The target is the CRISPR system Cms protein Csm2 from Desulfobacterales.

Target sequence: MNFWKDKEKGHVNAELFSKEAERMAEKLGNEGKNFKGKIDKNKSSQIRKFYDELVRLADEVRHAPERWPLIEPRVHMLVAKAAYASGRGLVSDGFRGFIQDGATSVSNPEELQIWKDYFESIIGFFKMKYPKD

Starting nanobody (VHH), numbered sequentially rather than by an antibody scheme: EVQLVESGGGLVQAGGSLGLSCSASGLEFSMSLMGWYRQAPGKQREFVARIILEIITNYADTVKGRFTISRDNAKNTVYLQMNSLKPEDTAVYYCSSMDFDDEEYWGQGTLVTVSS

A model of the two together, with the target as the first chain:
């Protein structure tokens, strides 16, 4: 997961919040559809559980960045939780992979904020395409 | 109740190798995030290595390329293979686990002493 256009200058990869978020939302919708074209996996309620937890972690470290070493294992715990949800058929393998890539790519509080904003953008595009799932 | 029991600590010469084990009980081992931390005398406990599920690992920069974490879910055991040991690796090594409620559990520690 590429958080930076130029890390040394602090330039965030803005494509995460537009082109990449829309692409991921489309992928999750396609993987989540059943034979009738209805969202069966990756329902907004399931995806939002992971997003809401990510928000809580991001907020905690934003208020206390020195706590990052205490927060990082909880970020990594999302990988196991996504694998569990995938094994129960609640989320697609693409969603599990998204969580794994994000959680293992984030190395500091700033990258956690960028990942949270990327995930928020994905949810926005997903709800726009599947408002009644 | 959760119990984590470390073993394998001891005295080793600089440049040598040592393998640590941690036996876990009273938890859903395969779903737990397992890790190793260490505390040198007069210093704060610091992260060493973490394993997520079976193969996803994360290491402190100071041990990358020298230490390897692994797990055996059939034996409820997590391992730390330590190679190219240095005197600054001298510490009490603690096994840790985190469950789905983000509760952390800790072992009693095993002492590793690296002599020059």
């Amino acid at each position: 997961m590429n958080f930076w256009k130029d890390k040394e200058k602090g330039h965030v990869n803005a494509e995460l919040f537009s082109k990449e978020a829309e692409r991921m939302a489309e992928k999750l919708g396609n993987e989540g559809k059943n034979f009738k074209g209805k969202i069966d996996k990756n329902k907004s309620s399931q995806i939002r559980k992971f997003y809401d937890e990510l928000v809580r972690l991001a907020d905690e470290v934003r208020h206390a960045p020195e706590r990052w070493p205490l927060i990082e294992p909880r970020v990594h715990m999302l990988v196991a939780k996504a694998a569990y949800a995938s094994g129960r058929g609640l989320v697609s393998d693409g969603f599990r992979g998204f969580i794994q890539d994000g959680a293992t790519s984030v190395s500091n509080p700033e990258e956690l904020q960028i990942w949270k904003d990327y995930f928020e953008s994905i949810i926005g595009f997903f709800k726009m395409k599947y408002p009644k799932d | 109740e959760v119990q984590l029991v470390e073993s394998g600590g001891g005295l080793v010469q600089a440049g040598g190798s040592l393998g640590l084990s941690c036996s876990a009980s009273g938890l859903e081992f395969s779903m737990s995030l397992m890790g190793w931390y260490r505390q040198a005398p007069g210093k704060q406990r610091e992260f060493v290595a973490r394993i997520i599920l079976e193969i996803i690992t994360n290491y402190a920069d100071t041990v990358k390329g020298r230490f390897t974490i692994s797990r055996d879910n059939a034996k409820n055991t997590v391992y730390l293979q330590m190679n190219s040991l240095k005197p600054e690796d001298t510490a009490v090594y603690y096994c840790s686990s985190m469950d789905f409620d983000d509760e952390e559990y800790w072992g009693q520690g095993t002492l590793v002493t690296v002599s020059s």

All structures and binding outcomes described here are computational predictions, not measurements.

Round 1 introduces L33R/I52L into the starting nanobody, the initial template, and the pair greatly decreases its predicted affinity. In the template, Leu33 rests against target Pro73, His76 and Met77, and Ile52 against target His76 and Val79. The variant cannot be placed reliably. A charge on this largely nonpolar patch may be costly, but the two effects cannot be separated.

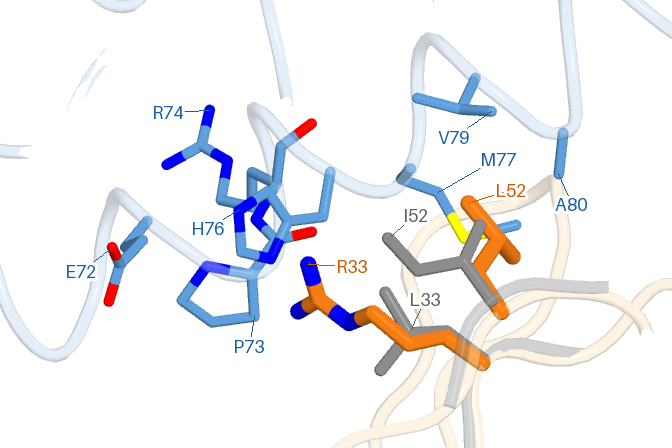
L33R/I52L laid onto the template's pose near target Pro73, His76 and Met77, with old side chains gray, new ones orange and target residues blue. These views use one predicted model apiece and draw its polar contacts as dashes; some don't hold up in repeat predictions, and the text doesn't count them.

In round 2, the predicted affinity conferred by F100M exceeds that of the template. Like the phenylalanine, Met100 in CDR3 lies against target Met77, Ala80, Lys81 and Tyr84, although its backbone hydrogen bond to Lys81 is gone. Binder Met31 gains contact with target Ala80, while binder Asp102 loses its salt bridge to target Arg74. A flexible hydrophobic chain may fit this helical surface better than a rigid ring. F100M is carried forward.

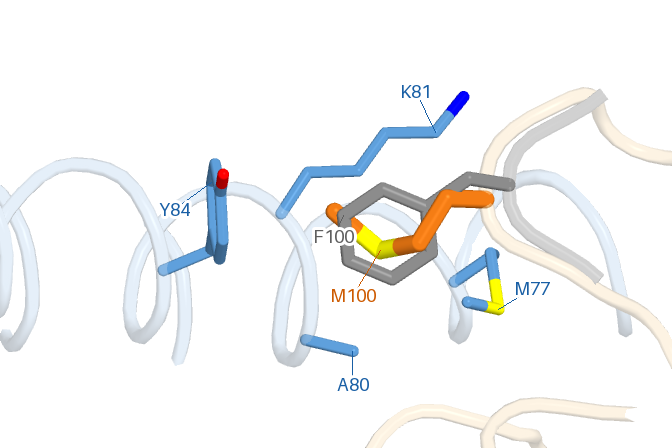
F100M beside target Met77, Ala80, Lys81 and Tyr84.

The I52V/D102A variant of round 3 is predicted to engage the target far less strongly than the template does. Valine shortens the side chain facing target His76 and Val79. Alanine removes a salt bridge to target Lys81, along with an unfavorable charge near target Glu53. With no dependable pose, the responsible mutation is unclear, and neither is kept.

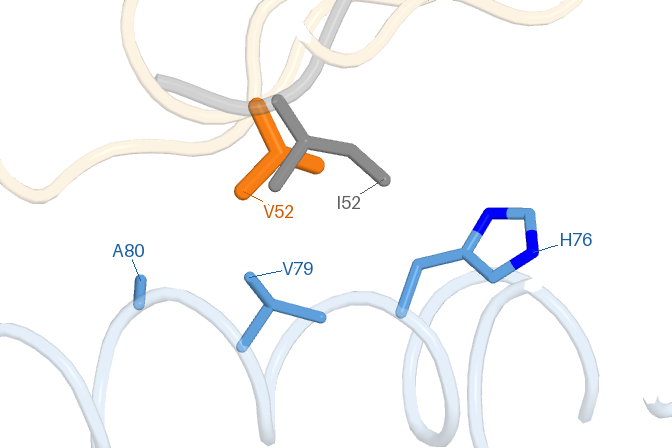
I52V beside target His76, Val79 and Ala80.

Modeling in round 4 suggests that, upon I52M/I56P, the binder loses much of its affinity. Both isoleucines lie in CDR2, with Ile52 meeting target His76 and Val79, and Ile56 meeting target Gln100. Proline restricts the backbone and could distort this region, but the variant yields no trustworthy complex in which to check. The template stands.

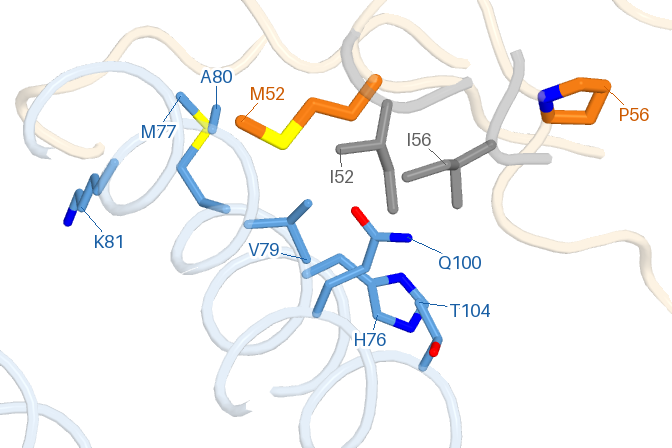
I52M/I56P overlaid on the template's pose near target His76, Val79 and Gln100.

In round 5, the M31Y/R50D/M98V/D99V change sharply decreases predicted affinity and is discarded. Binder Arg50 normally forms a salt bridge with target Glu72 and a hydrogen bond with His76, so aspartate could turn attraction into repulsion. Also at stake are the contacts of binder Met31 with target Ala80 and Tyr84, and of binder Met98 with target Pro73, Arg74 and Met77. No reliable pose emerges to distinguish these explanations.

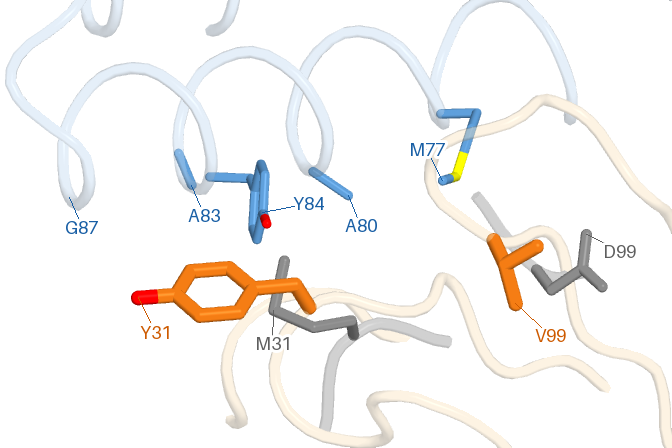
M31Y and D99V with target Met77, Ala80, Ala83 and Tyr84.

The computed affinity conferred by L33Y/R50K/I52F/D99E in round 6 trails far behind that of the template, which is retained. The mutations at binder positions 50 and 99 preserve charge, whereas those at 33 and 52 put rings where aliphatic chains meet target His76 and its neighbors. Crowding is plausible, though the variant's placement is too uncertain to show it.

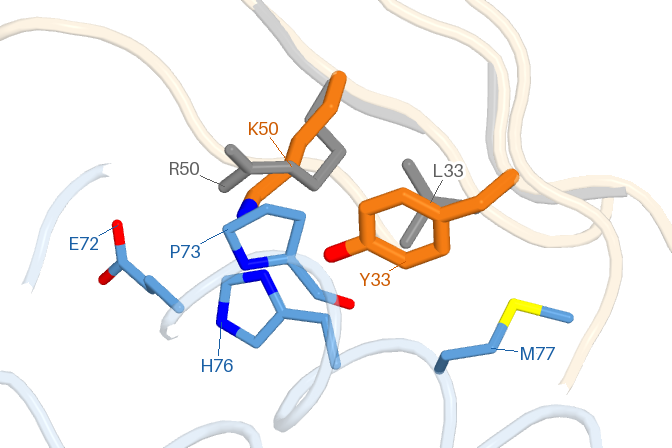
L33Y and R50K superimposed on the template's pose near target Glu72, Pro73, His76 and Met77.

In round 7, the M31F/D102Y variant is predicted to engage the target more strongly than the template does. Binder Asp102 pairs with target Lys81 but sits near the like charge of Glu53. Tyr102 instead hydrogen bonds to that glutamate and lies against it and target Arg74, Met77 and Lys81. In CDR1, Phe31 keeps contact with target Tyr84 and exchanges Ala80 for Ala83.

Elsewhere, binder Met100 recovers the backbone hydrogen bond to target Lys81 but leaves Ala80, binder Leu33 leaves target Met77, and binder Arg50 loses its hydrogen bond to target His76. Replacing repulsion with a hydrogen bond is an attractive explanation, although neither mutation is tested alone. Both enter the template.

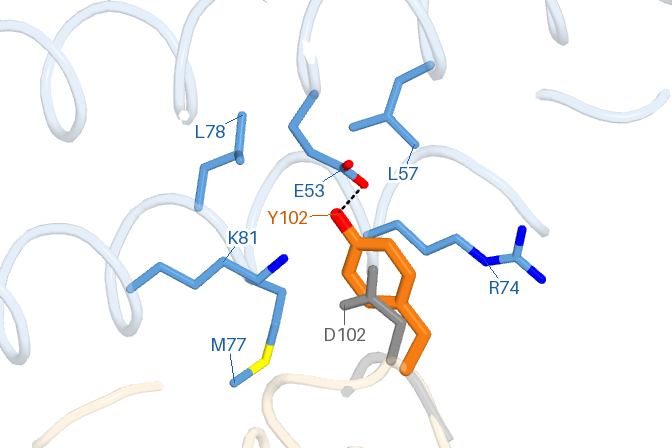
D102Y among target Glu53, Arg74, Met77 and Lys81.

Upon Y102H in round 8, modeling suggests that the binder loses affinity. Histidine still touches target Arg74, Met77 and Lys81, and hydrogen bonds to the lysine, but it gives up both the packing and the hydrogen bond with target Glu53. This suggests that tyrosine's reach to the glutamate matters, and Tyr102 stays.

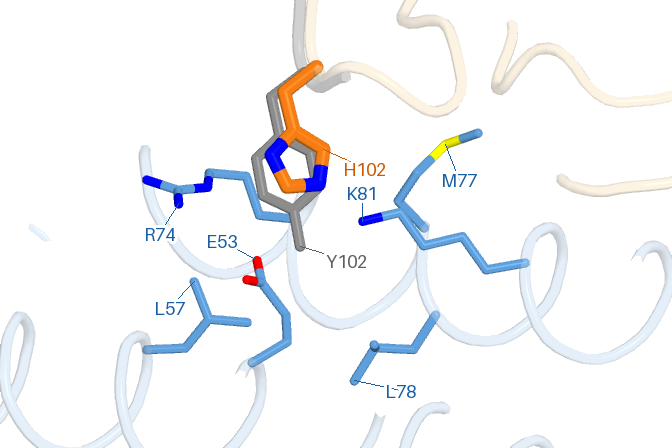
Y102H among target Glu53, Arg74, Met77 and Lys81.

Round 9 applies F31G/R50I/I52L/D99W, which greatly decreases the binder's expected affinity. Glycine removes the ring that meets target Ala83 and Tyr84, and isoleucine cannot maintain the salt bridge to target Glu72. With four mutations and no credible pose, the loss cannot be assigned to any one, and all are dropped.

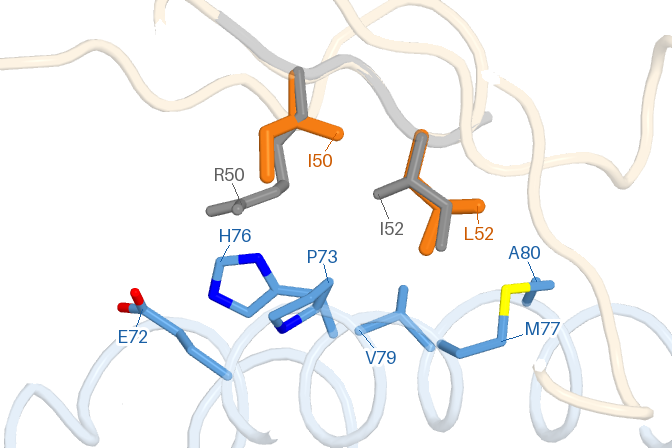
R50I and I52L laid onto the template's pose near target Glu72, His76, Met77 and Ala80.

In round 10, the predicted affinity conferred by N58S/D99Y falls far below that of the template. Binder Asn58 rests on target His76, which the shorter serine only grazes. Binder residue 99 scarcely reaches target Met77 in either form, while binder Leu33 regains contact with that methionine. These small shifts do not explain so large a loss. The template is unchanged.

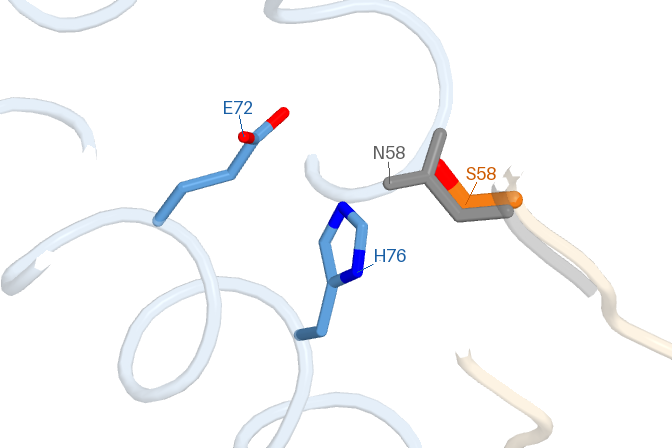
N58S beside target Glu72 and His76.

The I52V variant of round 11 is modeled to engage the target about as strongly as the template does. Binder Ile52, which by now lies against target Met77 and Ala80, gives way to a valine touching target His76. The position appears to accept either branched hydrophobic residue, but the mutation is not adopted in this round.

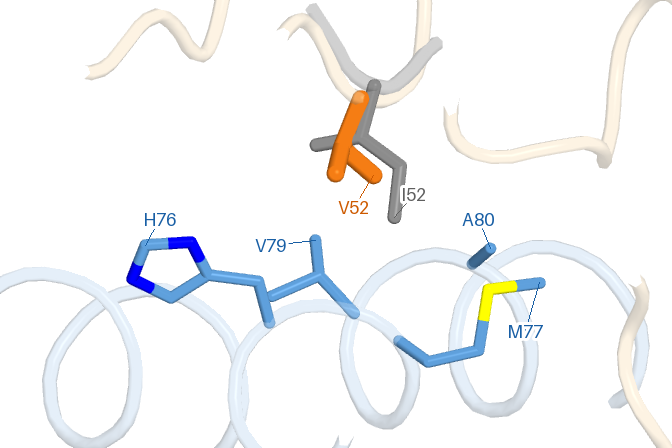
I52V with target His76, Met77, Val79 and Ala80.

For round 12, modeling suggests that the binder roughly retains its affinity upon N58K. Lysine preserves the contact with target His76 and adds a salt bridge to Glu72. The cost of desolvating and ordering a long charged chain may offset that pairing, particularly as binder Arg50 already engages the same glutamate. Asn58 remains in the template.

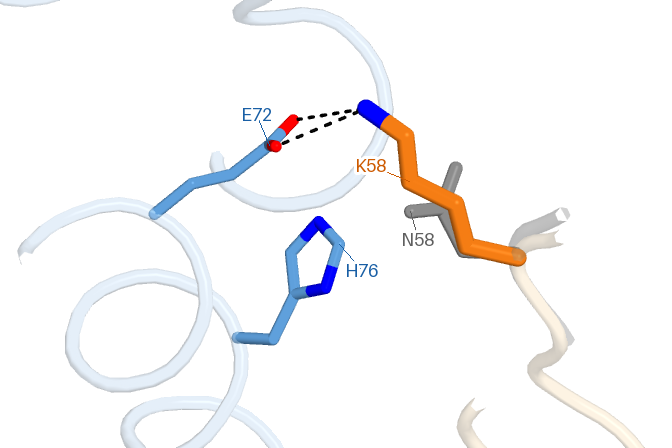
N58K beside target Glu72 and His76.

In round 13, L33F/L53N/N58S/Y102A steeply decreases predicted affinity and is set aside. Alanine strips away the binder ring that spans target Glu53, Arg74, Met77 and Lys81, while L53N makes the side chain facing target Ala83 polar. Either could hurt, as could the changes beside target Pro73 and His76, but no convincing complex is obtained.

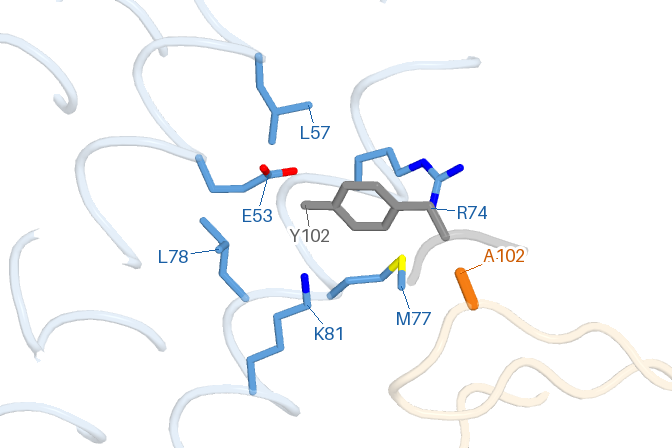
Y102A among target Glu53, Arg74, Met77 and Lys81.

The computed affinity conferred by E28F in round 14 approximately equals that of the template. Glu28 in CDR1 has no consistent partner on the target, whereas phenylalanine reaches target Tyr84. Binder Phe31 and Met100 already contact that ring, so further packing may add little. The mutation is not carried forward.

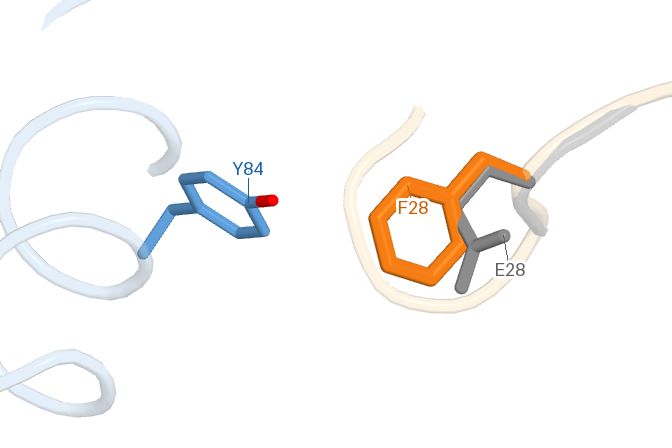
E28F beside target Tyr84.

In round 15, the L33Y/Y102F variant is predicted to engage the target far less strongly than the template does. The binder adopts a different pose, with residue 33 moving from target Pro73 to Met77 and Lys81. Binder Phe102 lies against target Lys49, Phe50, Glu53, Leu78 and Lys81, but has no hydroxyl to bond with the glutamate. Either that loss or the bulk at binder position 33 could drive the rearrangement, and neither mutation is kept.

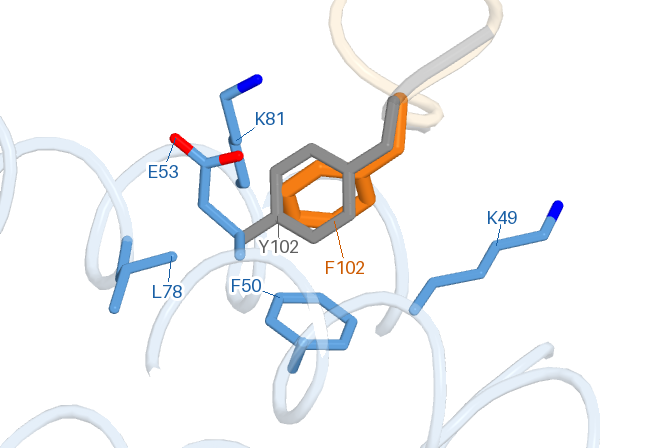
Y102F near target Lys49, Phe50, Glu53, Leu78 and Lys81, with the old binder laid onto the new pose.

Modeling in round 16 suggests that, upon L33I/R50Y/I52V/I56V, the binder gains affinity. Its Tyr50 gives up arginine's salt bridge to target Glu72, but still covers Pro73 and His76 and hydrogen bonds to the histidine. Binder Val56 trades target Gln100 for His76, Val79 and Thr104. Binder residue 33 moves from target Pro73 to Met77, and residue 52 from target Met77 and Ala80 to His76.

Unmutated binder residues also adjust. Asn58 leaves target His76 to hydrogen bond with Glu72, Ile55 takes up target Gln100, Leu53 shifts from target Ala83 to Val79, and Met98 releases target Pro73. The smaller valines may let CDR2 settle around the histidine, but the gain belongs to the combination, since only I52V has been tried alone, with little effect. All four mutations join the template.

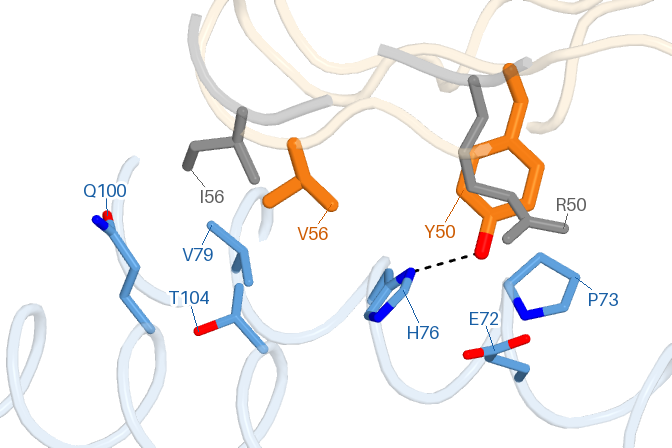
R50Y and I56V with target Glu72, Pro73, His76, Val79, Gln100 and Thr104.

In round 17, the D99Y mutation greatly decreases the binder's predicted affinity and is rejected. Both side chains merely brush target Met77, while binder Met100 loses that methionine and binder Met98 regains target Pro73. The contacts hardly account for the result, and Asp99 may instead support the shape of CDR3. The same mutation could therefore underlie the loss in round 10.

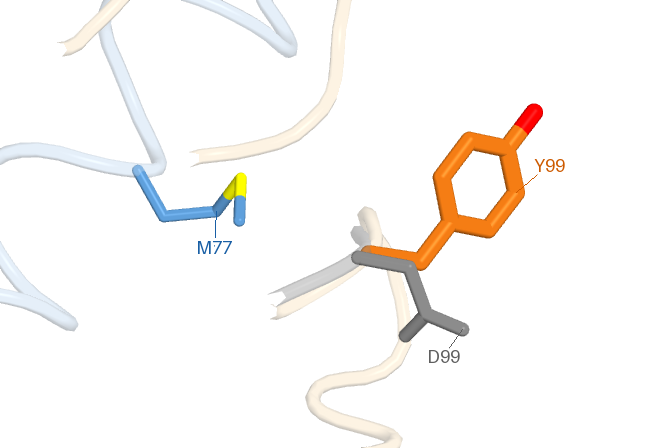
D99Y beside target Met77.

The best design overall is the template from round 16, which carries M31F/L33I/R50Y/I52V/I56V/F100M/D102Y. Its interface is modeled with confidence, and its predicted binding is far better than that of the starting nanobody.

Final sequence: EVQLVESGGGLVQAGGSLGLSCSASGLEFSFSIMGWYRQAPGKQREFVAYIVLEIVTNYADTVKGRFTISRDNAKNTVYLQMNSLKPEDTAVYYCSSMDMDYEEYWGQGTLVTVSS

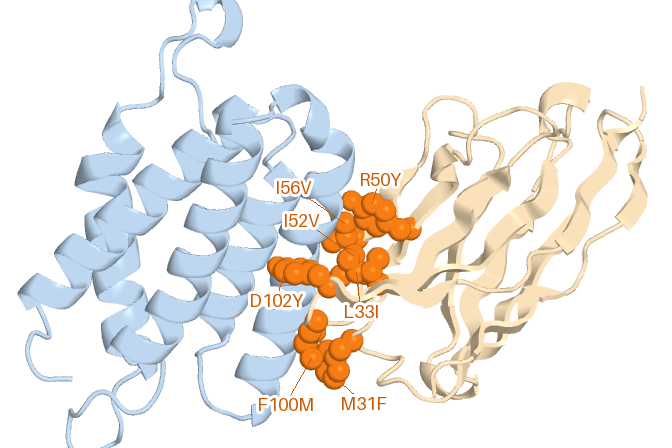
The whole final complex, with the target pale blue, the binder pale orange and side chains that differ from the start as orange spheres.

The predictions favor a binder that covers the target's helical face from Glu72 to Tyr84 with hydrophobic side chains and a few neutral hydrogen-bonding groups. In CDR3, they favor tyrosine at 102, long enough to reach target Glu53, and methionine over phenylalanine at 100, against target Met77, Lys81 and Tyr84. Binder Met98 and Ile33 also meet target Met77, and binder Phe31 covers target Ala83 and Tyr84. In CDR2, the preferred arrangement surrounds target His76 with Tyr50 and small branched residues at 52 and 56, while binder Asn58 bonds to target Glu72. Support for the residues at binder positions 31, 33, 50 and 56 comes only from combined mutations.

The predictions argue against replacing binder Tyr102 with a residue unable to bond to target Glu53, and against tyrosine in place of binder Asp99, however little that position touches the target. Every variant with an aromatic or charged residue at binder position 33 also fares poorly, although each carries other mutations. An added contact is not sufficient in itself, as neither the salt bridge from N58K nor the aromatic packing from E28F appreciably raises predicted affinity.